Side-chain replacements in an antibody Fv directed at a transposase

The target is a transposase, possibly a single domain of it, with the sequence: MITNPIAFEKDKLIRSVYSKQKDIAALLLKHRNRQEVAHLVYKWQTHKNFFMQNAAVTKIPLDELKDRHKQVTQLLEQVELYTIK

The starting Fv, numbered sequentially along each chain, is: VH: QVQLVQSGAEVKKPGASVKVSCKASGYNITYFNINWMRQAPGQGLEWMGWINTRDGETTYADKFQGRVTFTLDTSISTAYMELSRLRSDDTAVYYCARNFFWFDIFDYWGQGTLVTVSS VL: DVVMTQSPLSLPVTLGQPASISCRSSQSLYHEYMGNALHWYLQKPGQSPQLLIYLASDRLSGVPDRFSGSGSGTDFTLKISRVEAEDVGVYYCMQFLQDPYTFGQGTKLEIK

Folding the sequences together gives this model.
């Protein structure tokens, strides 16, 4: 059980980040033939290890996790704008 | 239409090298990493590594380290895999595949290139 | 390296009947936040592989709903509720949790 307030907040942020990553992947895959999707993937390639393969994600400082969460949230909004119309 | 088109089949002798091309169309090749796999006759798939098509950085599976080289010519939208010091057990169909973004999904694959290594 | 073991290796099936393919990994593929790092591909005769299922259970858009993936950790299953002629080919599971990425040996599905 997570009983530390900071650890609890970090856990919530990490789960939200991964949930948004899955939503982003589903939308981009559905529309993967669009030029807008290719451009979005290009922008995100440099952040792949940041978002997906950081083996020590639970060790990331809370301020950095908040920043990552803000970035992935903005990316999801951008993806939705490009793909839902 | 996204498509990866590979070069034709090759027959090589042991000790030679082979260079397989993979030409991307329907998108900018620098936008998605390219992975390379091979499949020996009657056998399963084997991952060889990838090239980051934006900056040219490569990752090779340890088994192939020192024998394989991935390169990129963005001016003709083409990725290359070169395998040196060929042995008979390098006989396989070689595939390139586009690494779609997150979760290392290979969403488009080339048609495959048969490389036969025989005396 | 993570060893991926599929069973059966050969799977003859009557048209319209269900099929089930097992994939087992030598270590857990479960990530607490990402889920299971496993994909399923189909290689139809004479073709290159194509993605069917990603993250163990998510169906790629356009893949028929008769295909489903399940499992967690070290044991994964691909099911086809009613096999059709176009389902013939070799099915591969692939793990991407650790470098090198590794595939199962393949399961050849045939119509008997």
């Amino acid at each position: 059980m997570i009983t530390n307030p900071i650890a609890f907040e970090k856990d919530k942020l990490i789960r939200s980040v991964y949930s948004k990553q899955k939503d982003i992947a589903a939308l981009l895959l559905k529309h993967r033939n669009r030029q807008e999707v290719a451009h979005l993937v290009y922008k995100w390639q440099t952040h792949k290890n940041f978002f997906m393969q950081n083996a020590a994600v639970t060790k990331i400082p809370l301020d950095e996790l908040k920043d990552r969460h803000k970035q992935v949230t903005q990316l999801l909004e951008q993806v939705e704008l490009y793909t839902i119309k | 239409q996204v498509q990866l088109v590979q070069s034709g089949a090759e027959v090589k002798k042991p000790g030679a090298s082979v260079k397989v091309s993979c030409k991307a169309s329907g998108y900018n090749i620098t936008y998605f990493n390219i992975n390379w796999m091979r499949q020996a006759p009657g056998q399963g798939l084997e991952w060889m590594g990838w090239i980051n098509t934006r900056d040219g950085e490569t990752t090779y599976a340890d088994k192939f380290q020192g024998r394989v080289t991935f390169t990129l010519d963005t001016s003709i939208s083409t990725a290359y895999m070169e395998l040196s010091r060929l042995r008979s057990d390098d006989t396989a169909v070689y595939y390139c595949a586009r690494n779609f973004f997150w979760f290392d999904i290979f969403d488009y694959w080339g048609q495959g290139t048969l490389v036969t290594v025989s005396s | 390296d993570v060893v991926m073991t599929q069973s059966p290796l050969s799977l003859p099936v009557t048209l319209g009947q269900p099929a089930s393919i097992s994939c087992r990994s030598s270590q857990s593929l479960y990530h607490e936040y990402m889920g299971n790092a496993l994909h399923w591909y189909l290689q139809k005769p004479g073709q290159s592989p194509q993605l069917l299922i990603y993250l163990a259970s998510d169906r790629l858009s356009g893949v028929p709903d008769r295909f489903s993936g399940s499992g967690s950790g070290t044991d994964f299953t691909l099911k086809i509720s009613r096999v059709e002629a176009e389902d013939v080919g070799v099915y591969y599971c692939m793990q991407f949790l650790q470098d090198p990425y590794t595939f199962g040996q393949g399961t050849k599905l045939e119509i008997k």

All structures and binding effects described here come from computation and remain to be tested by experiment.

The first step replaces L with W at light position 60, in CDR-L2, and the modelled interface deteriorates sharply. The leucine rests against target L29 and R32, whereas the tryptophan cannot be placed with confidence. The large indole may not fit this site, although there are no reliable new contacts to confirm that. The starting design remains the parent sequence.

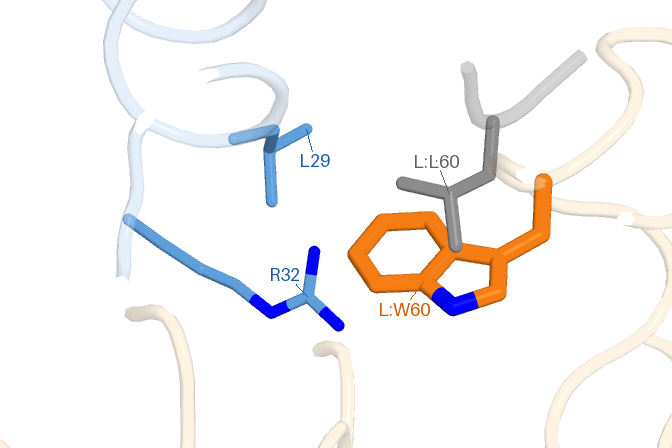
L to W at light position 60 is shown with the old side chain in gray, the new one in orange, and target L29 and R32 in blue. Here and below, any dashes link polar atoms that lie close in one sampled model; the text follows the consensus of the predictions, so the two can differ.

Replacing F with G at heavy position 101, in CDR-H3, improves the modelled interface. The phenylalanine lies against target V41 and W44, while glycine only grazes these residues, Q45 and K48. Heavy F100 now reaches target W44, heavy V2 meets target N33, and heavy R98 hydrogen-bonds to the backbone of target R32, although heavy Y31 loses a backbone hydrogen bond to target Q45. Removing the ring probably lets neighboring residues settle against the target. This variant becomes the parent sequence.

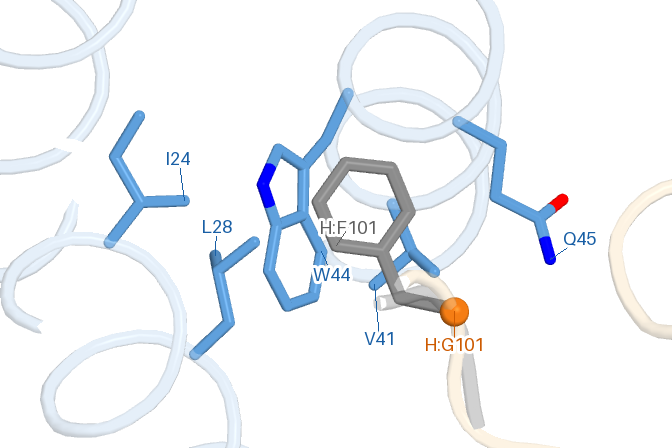
F to G at heavy position 101 is shown with target I24, L28, V41, W44 and Q45.

The next step combines W to F at heavy position 102 with E to R at light position 32, and the result is superior by the score. In CDR-H3, the smaller ring keeps contact with target Q21, W44, H47, K48 and F51, giving up Y18 and a backbone hydrogen bond to K48. In CDR-L1, the glutamate forms a salt bridge with target R15 but sits near the like charge of D11. The arginine instead hydrogen-bonds to the backbone of target A55 and touches V57, and light M34 gains target M52. Either a better ring fit or relief of repulsion could contribute, and both replacements are carried forward.

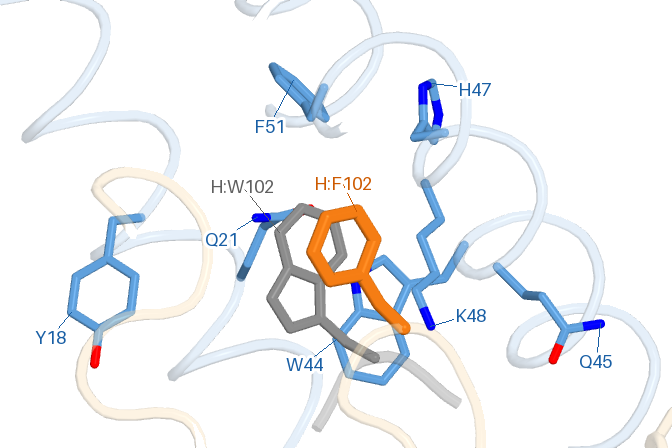
W to F at heavy position 102 is shown among target Y18, Q21, W44, H47, K48 and F51.

Changing D to I at heavy position 104, in CDR-H3, is expected to reduce affinity. The aspartate forms a salt bridge with target K48, and the uncharged isoleucine finds no lasting partner. Heavy Y108 gains a hydrogen bond to target N33, but the recently acquired contacts of heavy V2, heavy R98 and light M34 disappear. The site appears to favor charge pairing over added hydrophobic surface, and the aspartate is retained.

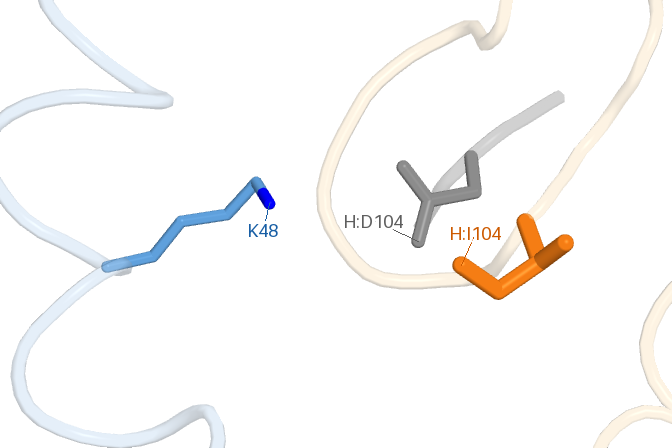
D to I at heavy position 104 is shown beside target K48.

With Y to W at heavy position 31, in CDR-H1, the design is inferior by the score. Tyrosine covers target A38, H39 and Y42, but tryptophan, despite its size, reaches only A38 and Y42. The contacts elsewhere change just as in the preceding step. A single ring seems to match this stretch of helix more closely, and the parent sequence is kept.

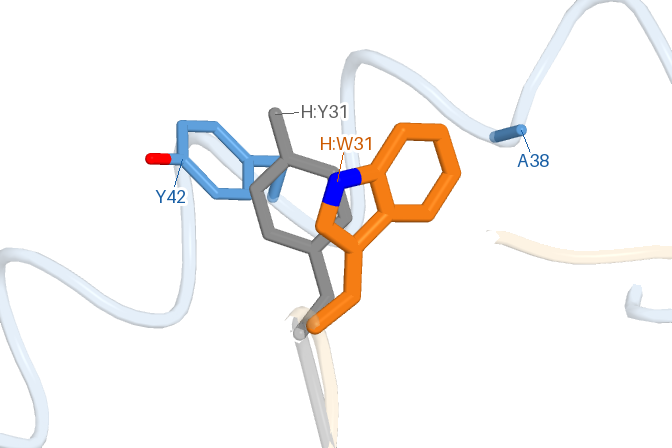
Y to W at heavy position 31 is shown with target A38 and Y42, with the old binder superimposed on the new pose.

The replacement of Y with F at heavy position 108, in CDR-H3, leaves the score essentially unchanged. Both rings lie against target R32, and phenylalanine also touches N33. New hydrogen bonds involving backbone atoms link heavy V2 to target N33 and light Y33 to target N54, without a net benefit. The hydroxyl appears dispensable, but the replacement is not adopted.

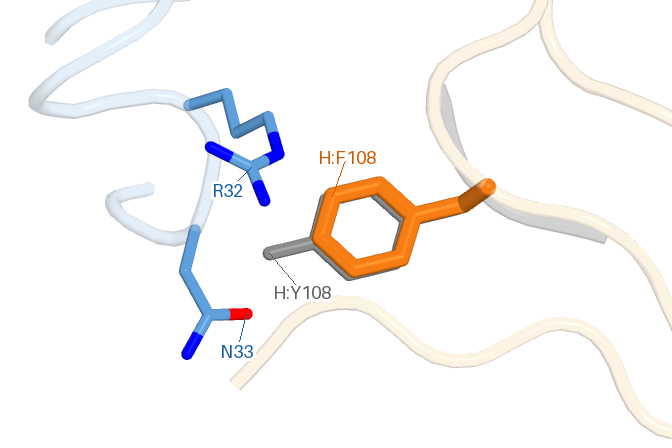
Y to F at heavy position 108 is shown with target R32 and N33.

When G to I at heavy position 101 is paired with M to K at light position 34, the modelled interface deteriorates markedly. Isoleucine presses against target V41 and F51, where glycine makes only glancing contacts, and the CDR-L1 lysine lies on target Y18 instead of M52. The binder shifts, gaining contacts with target I24, A25 and N33, while heavy R98 and F100 lose target R32 and heavy V2 loses target N33. Renewed bulk at heavy 101 may displace the loop, consistent with the earlier benefit of glycine, but the lysine could also be responsible. Neither replacement is kept.

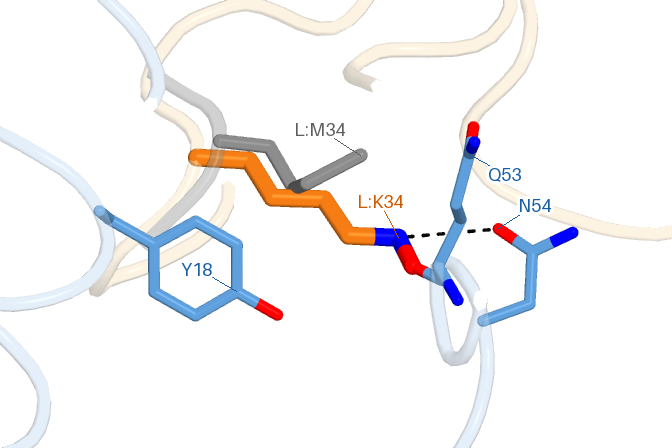
M to K at light position 34 is shown with target Y18, Q53 and N54, with the old binder superimposed on the new pose.

Changing F to H at heavy position 100, in CDR-H3, has little expected effect on affinity. Phenylalanine contacts target L28, L29, R32, V41 and W44, of which histidine retains L28, L29 and V41. A smaller, more polar ring apparently suffices if it still covers this aliphatic patch. The parent sequence keeps phenylalanine.

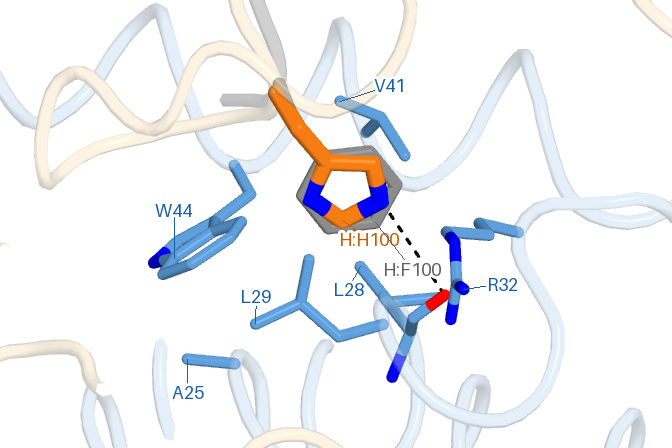
F to H at heavy position 100 is shown with target A25, L28, L29, R32, V41 and W44.

A step combining R to Y at heavy position 54 with Y to R at light position 54 is far inferior by the score. The heavy residue, in CDR-H2, contacts target Y42 in either form. The light residue, in the framework, leaves target L29 to touch A26 and hydrogen-bond to the backbone of K22. Heavy V2, Y31 and F32 lose target N33, H39 and A38, respectively. Lost nonpolar contact at L29 and looser CDR-H1 packing are plausible causes, but the two replacements cannot be judged separately. Both are discarded.

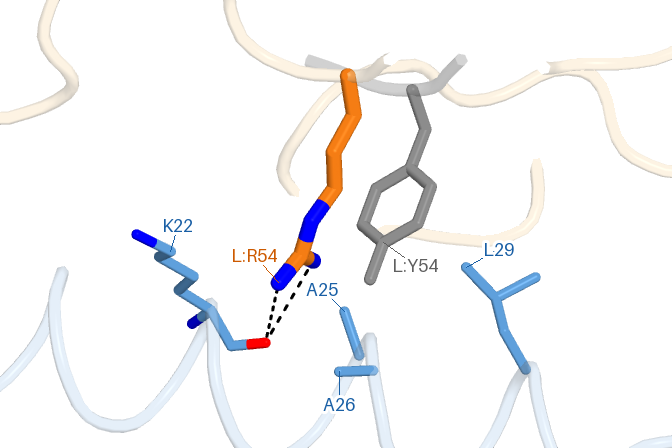
Y to R at light position 54 is shown with target K22, A25, A26 and L29.

After R to T at light position 32, the modelled interface is about as good as before. The arginine's hydrogen bond to the backbone of target A55 and its contact with V57 give way to a threonine contact with target I14. This suggests that neither the positive charge nor the long side chain is essential here. The parent sequence is unchanged.

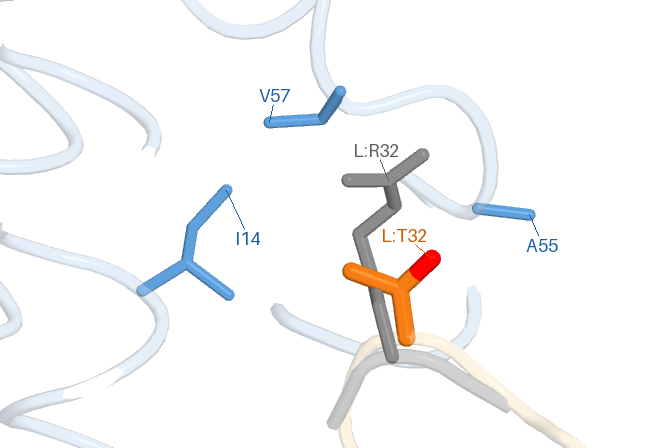
R to T at light position 32 is shown with target I14, A55 and V57.

Replacing Y with V at light position 33, in CDR-L1, is expected to enhance affinity. Tyrosine contacts target I14 and F51, whereas valine sits against V17 and F51 and makes a backbone hydrogen bond to Q21. The compact, branched side chain may let the main chain approach the target helix, outweighing a lost contact between light S61 and target K30. The valine enters the parent sequence.

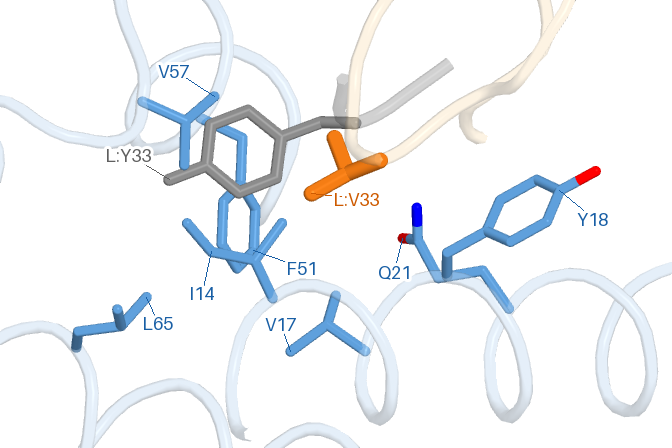
Y to V at light position 33 is shown among target I14, V17, Y18, Q21 and F51.

On replacement of F with A at heavy position 103, in CDR-H3, the modelled interface deteriorates. The ring spans target Q21, A25 and W44, while alanine holds no stable contact. Heavy Y31 also loses target H39 and Y42, and heavy R98 comes near the like charge of target R32. New contacts with target V37 and Q45 evidently do not compensate. Unlike the ring removed from heavy 101, this one seems to fill space productively, and it is retained.

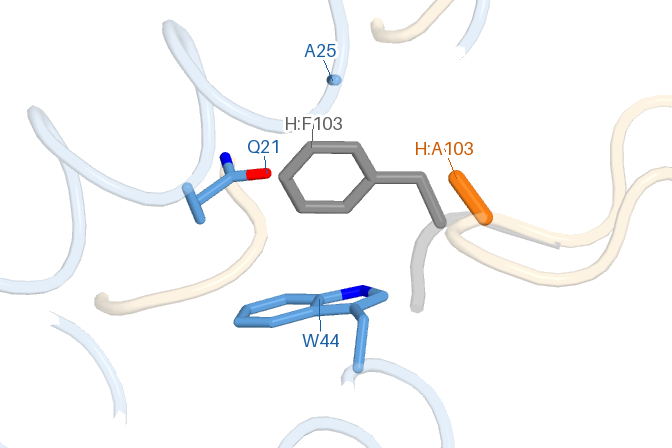
F to A at heavy position 103 is shown with target Q21, A25 and W44.

Together, Y to G at heavy position 31 and I to T at heavy position 105 are expected to reduce affinity. Glycine only skims target A38, V41 and Y42, in place of the tyrosine's packing on A38, H39 and Y42. In CDR-H3, threonine scarcely reaches target L29, on which isoleucine rests. Other contacts rearrange, including a new salt bridge from heavy D107 to target R32. Both replacements remove nonpolar surface, which probably explains the decline, although their shares are unknown. Neither is carried forward.

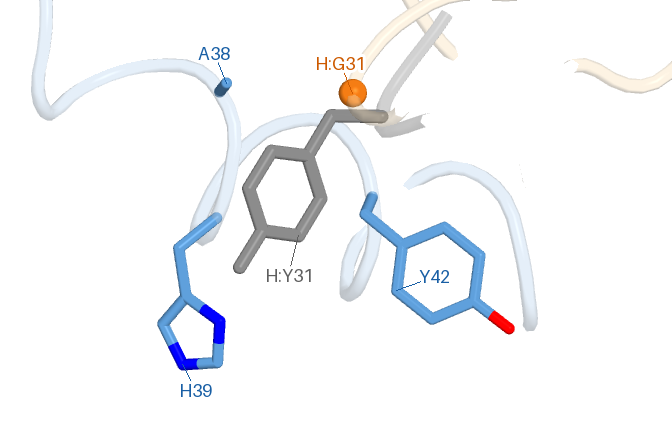
Y to G at heavy position 31 is shown with target A38, H39 and Y42.

Combining R to A at heavy position 54 with L to Y at light position 55 makes the design greatly inferior by the score. Alanine still touches target Y42, and the CDR-L2 residue stays marginal, brushing target Q21 instead of K22. These local changes do not explain so large a decline. The effect may be indirect, since heavy F102 loses target F51, heavy V2 loses target N33, and heavy R98 loses its hydrogen bond to target R32. The parent sequence stands.

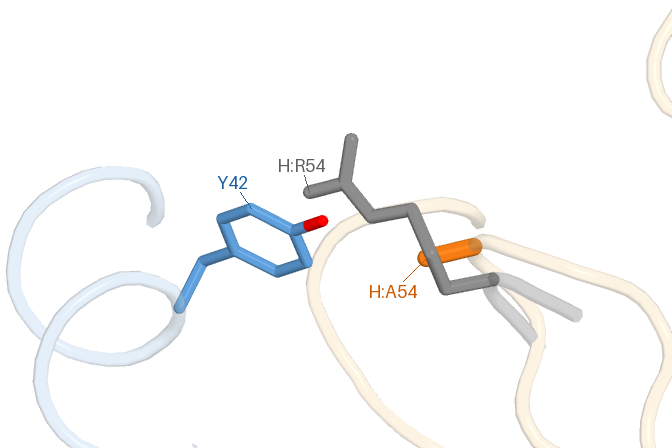
R to A at heavy position 54 is shown beside target Y42.

With L to I at light position 60, the design scores about level with the parent sequence. Isoleucine keeps the leucine's contact with target R32 but not that with L29. Given the result with tryptophan, the site seems to tolerate a change in branching more readily than a large increase in size. Leucine is retained.

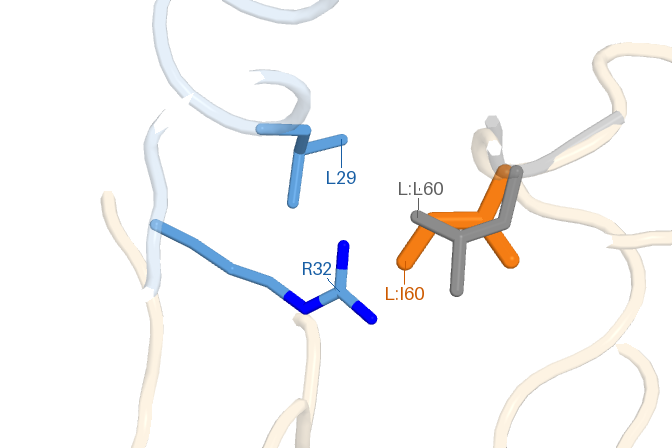
L to I at light position 60 is shown with target L29 and R32.

The best design overall carries F to G at heavy position 101, W to F at heavy position 102, E to R at light position 32 and Y to V at light position 33. It is far superior to the starting design by the score, and its interface is predicted with confidence. Its sequence is: VH: QVQLVQSGAEVKKPGASVKVSCKASGYNITYFNINWMRQAPGQGLEWMGWINTRDGETTYADKFQGRVTFTLDTSISTAYMELSRLRSDDTAVYYCARNFGFFDIFDYWGQGTLVTVSS VL: DVVMTQSPLSLPVTLGQPASISCRSSQSLYHRVMGNALHWYLQKPGQSPQLLIYLASDRLSGVPDRFSGSGSGTDFTLKISRVEAEDVGVYYCMQFLQDPYTFGQGTKLEIK

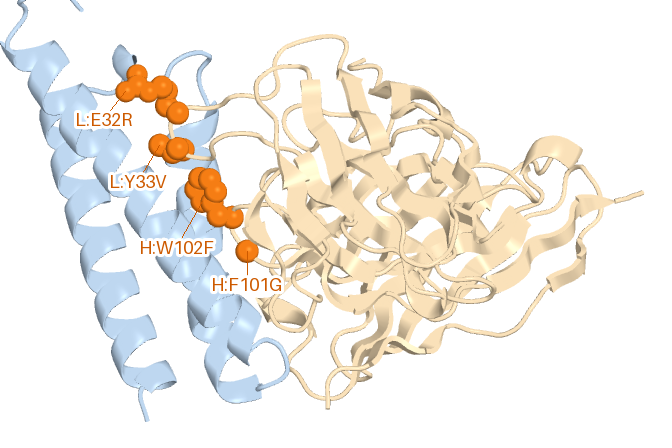
The whole final complex is shown with the target in pale blue, the binder in pale orange, and the side chains that differ from the start as orange spheres.

For this target, the predictions favor an interface centered on CDR-H3. It has a ring at heavy 100, either F or H, over target L28, L29 and V41, and phenylalanines at heavy 102 and 103 against target Q21 and W44. Glycine is preferred between the rings at heavy 101, and aspartate at heavy 104 pairs with target K48. Around this center, heavy Y31 covers target A38, H39 and Y42, heavy R54 adjoins target Y42, and heavy I105 and light Y54 cover target L29, although the last three binder positions are tested only in paired replacements.

In the light chain, the predictions favor a compact valine at 33 against target V17 and F51, and a medium aliphatic residue at 60. Light 32 accepts R or T, and in the final model its arginine pairs with target D11 while lying near target R15. The changes to avoid are added bulk at heavy 101, tryptophan at heavy 31 or light 60, and loss of the ring at heavy 103 or the charge at heavy 104.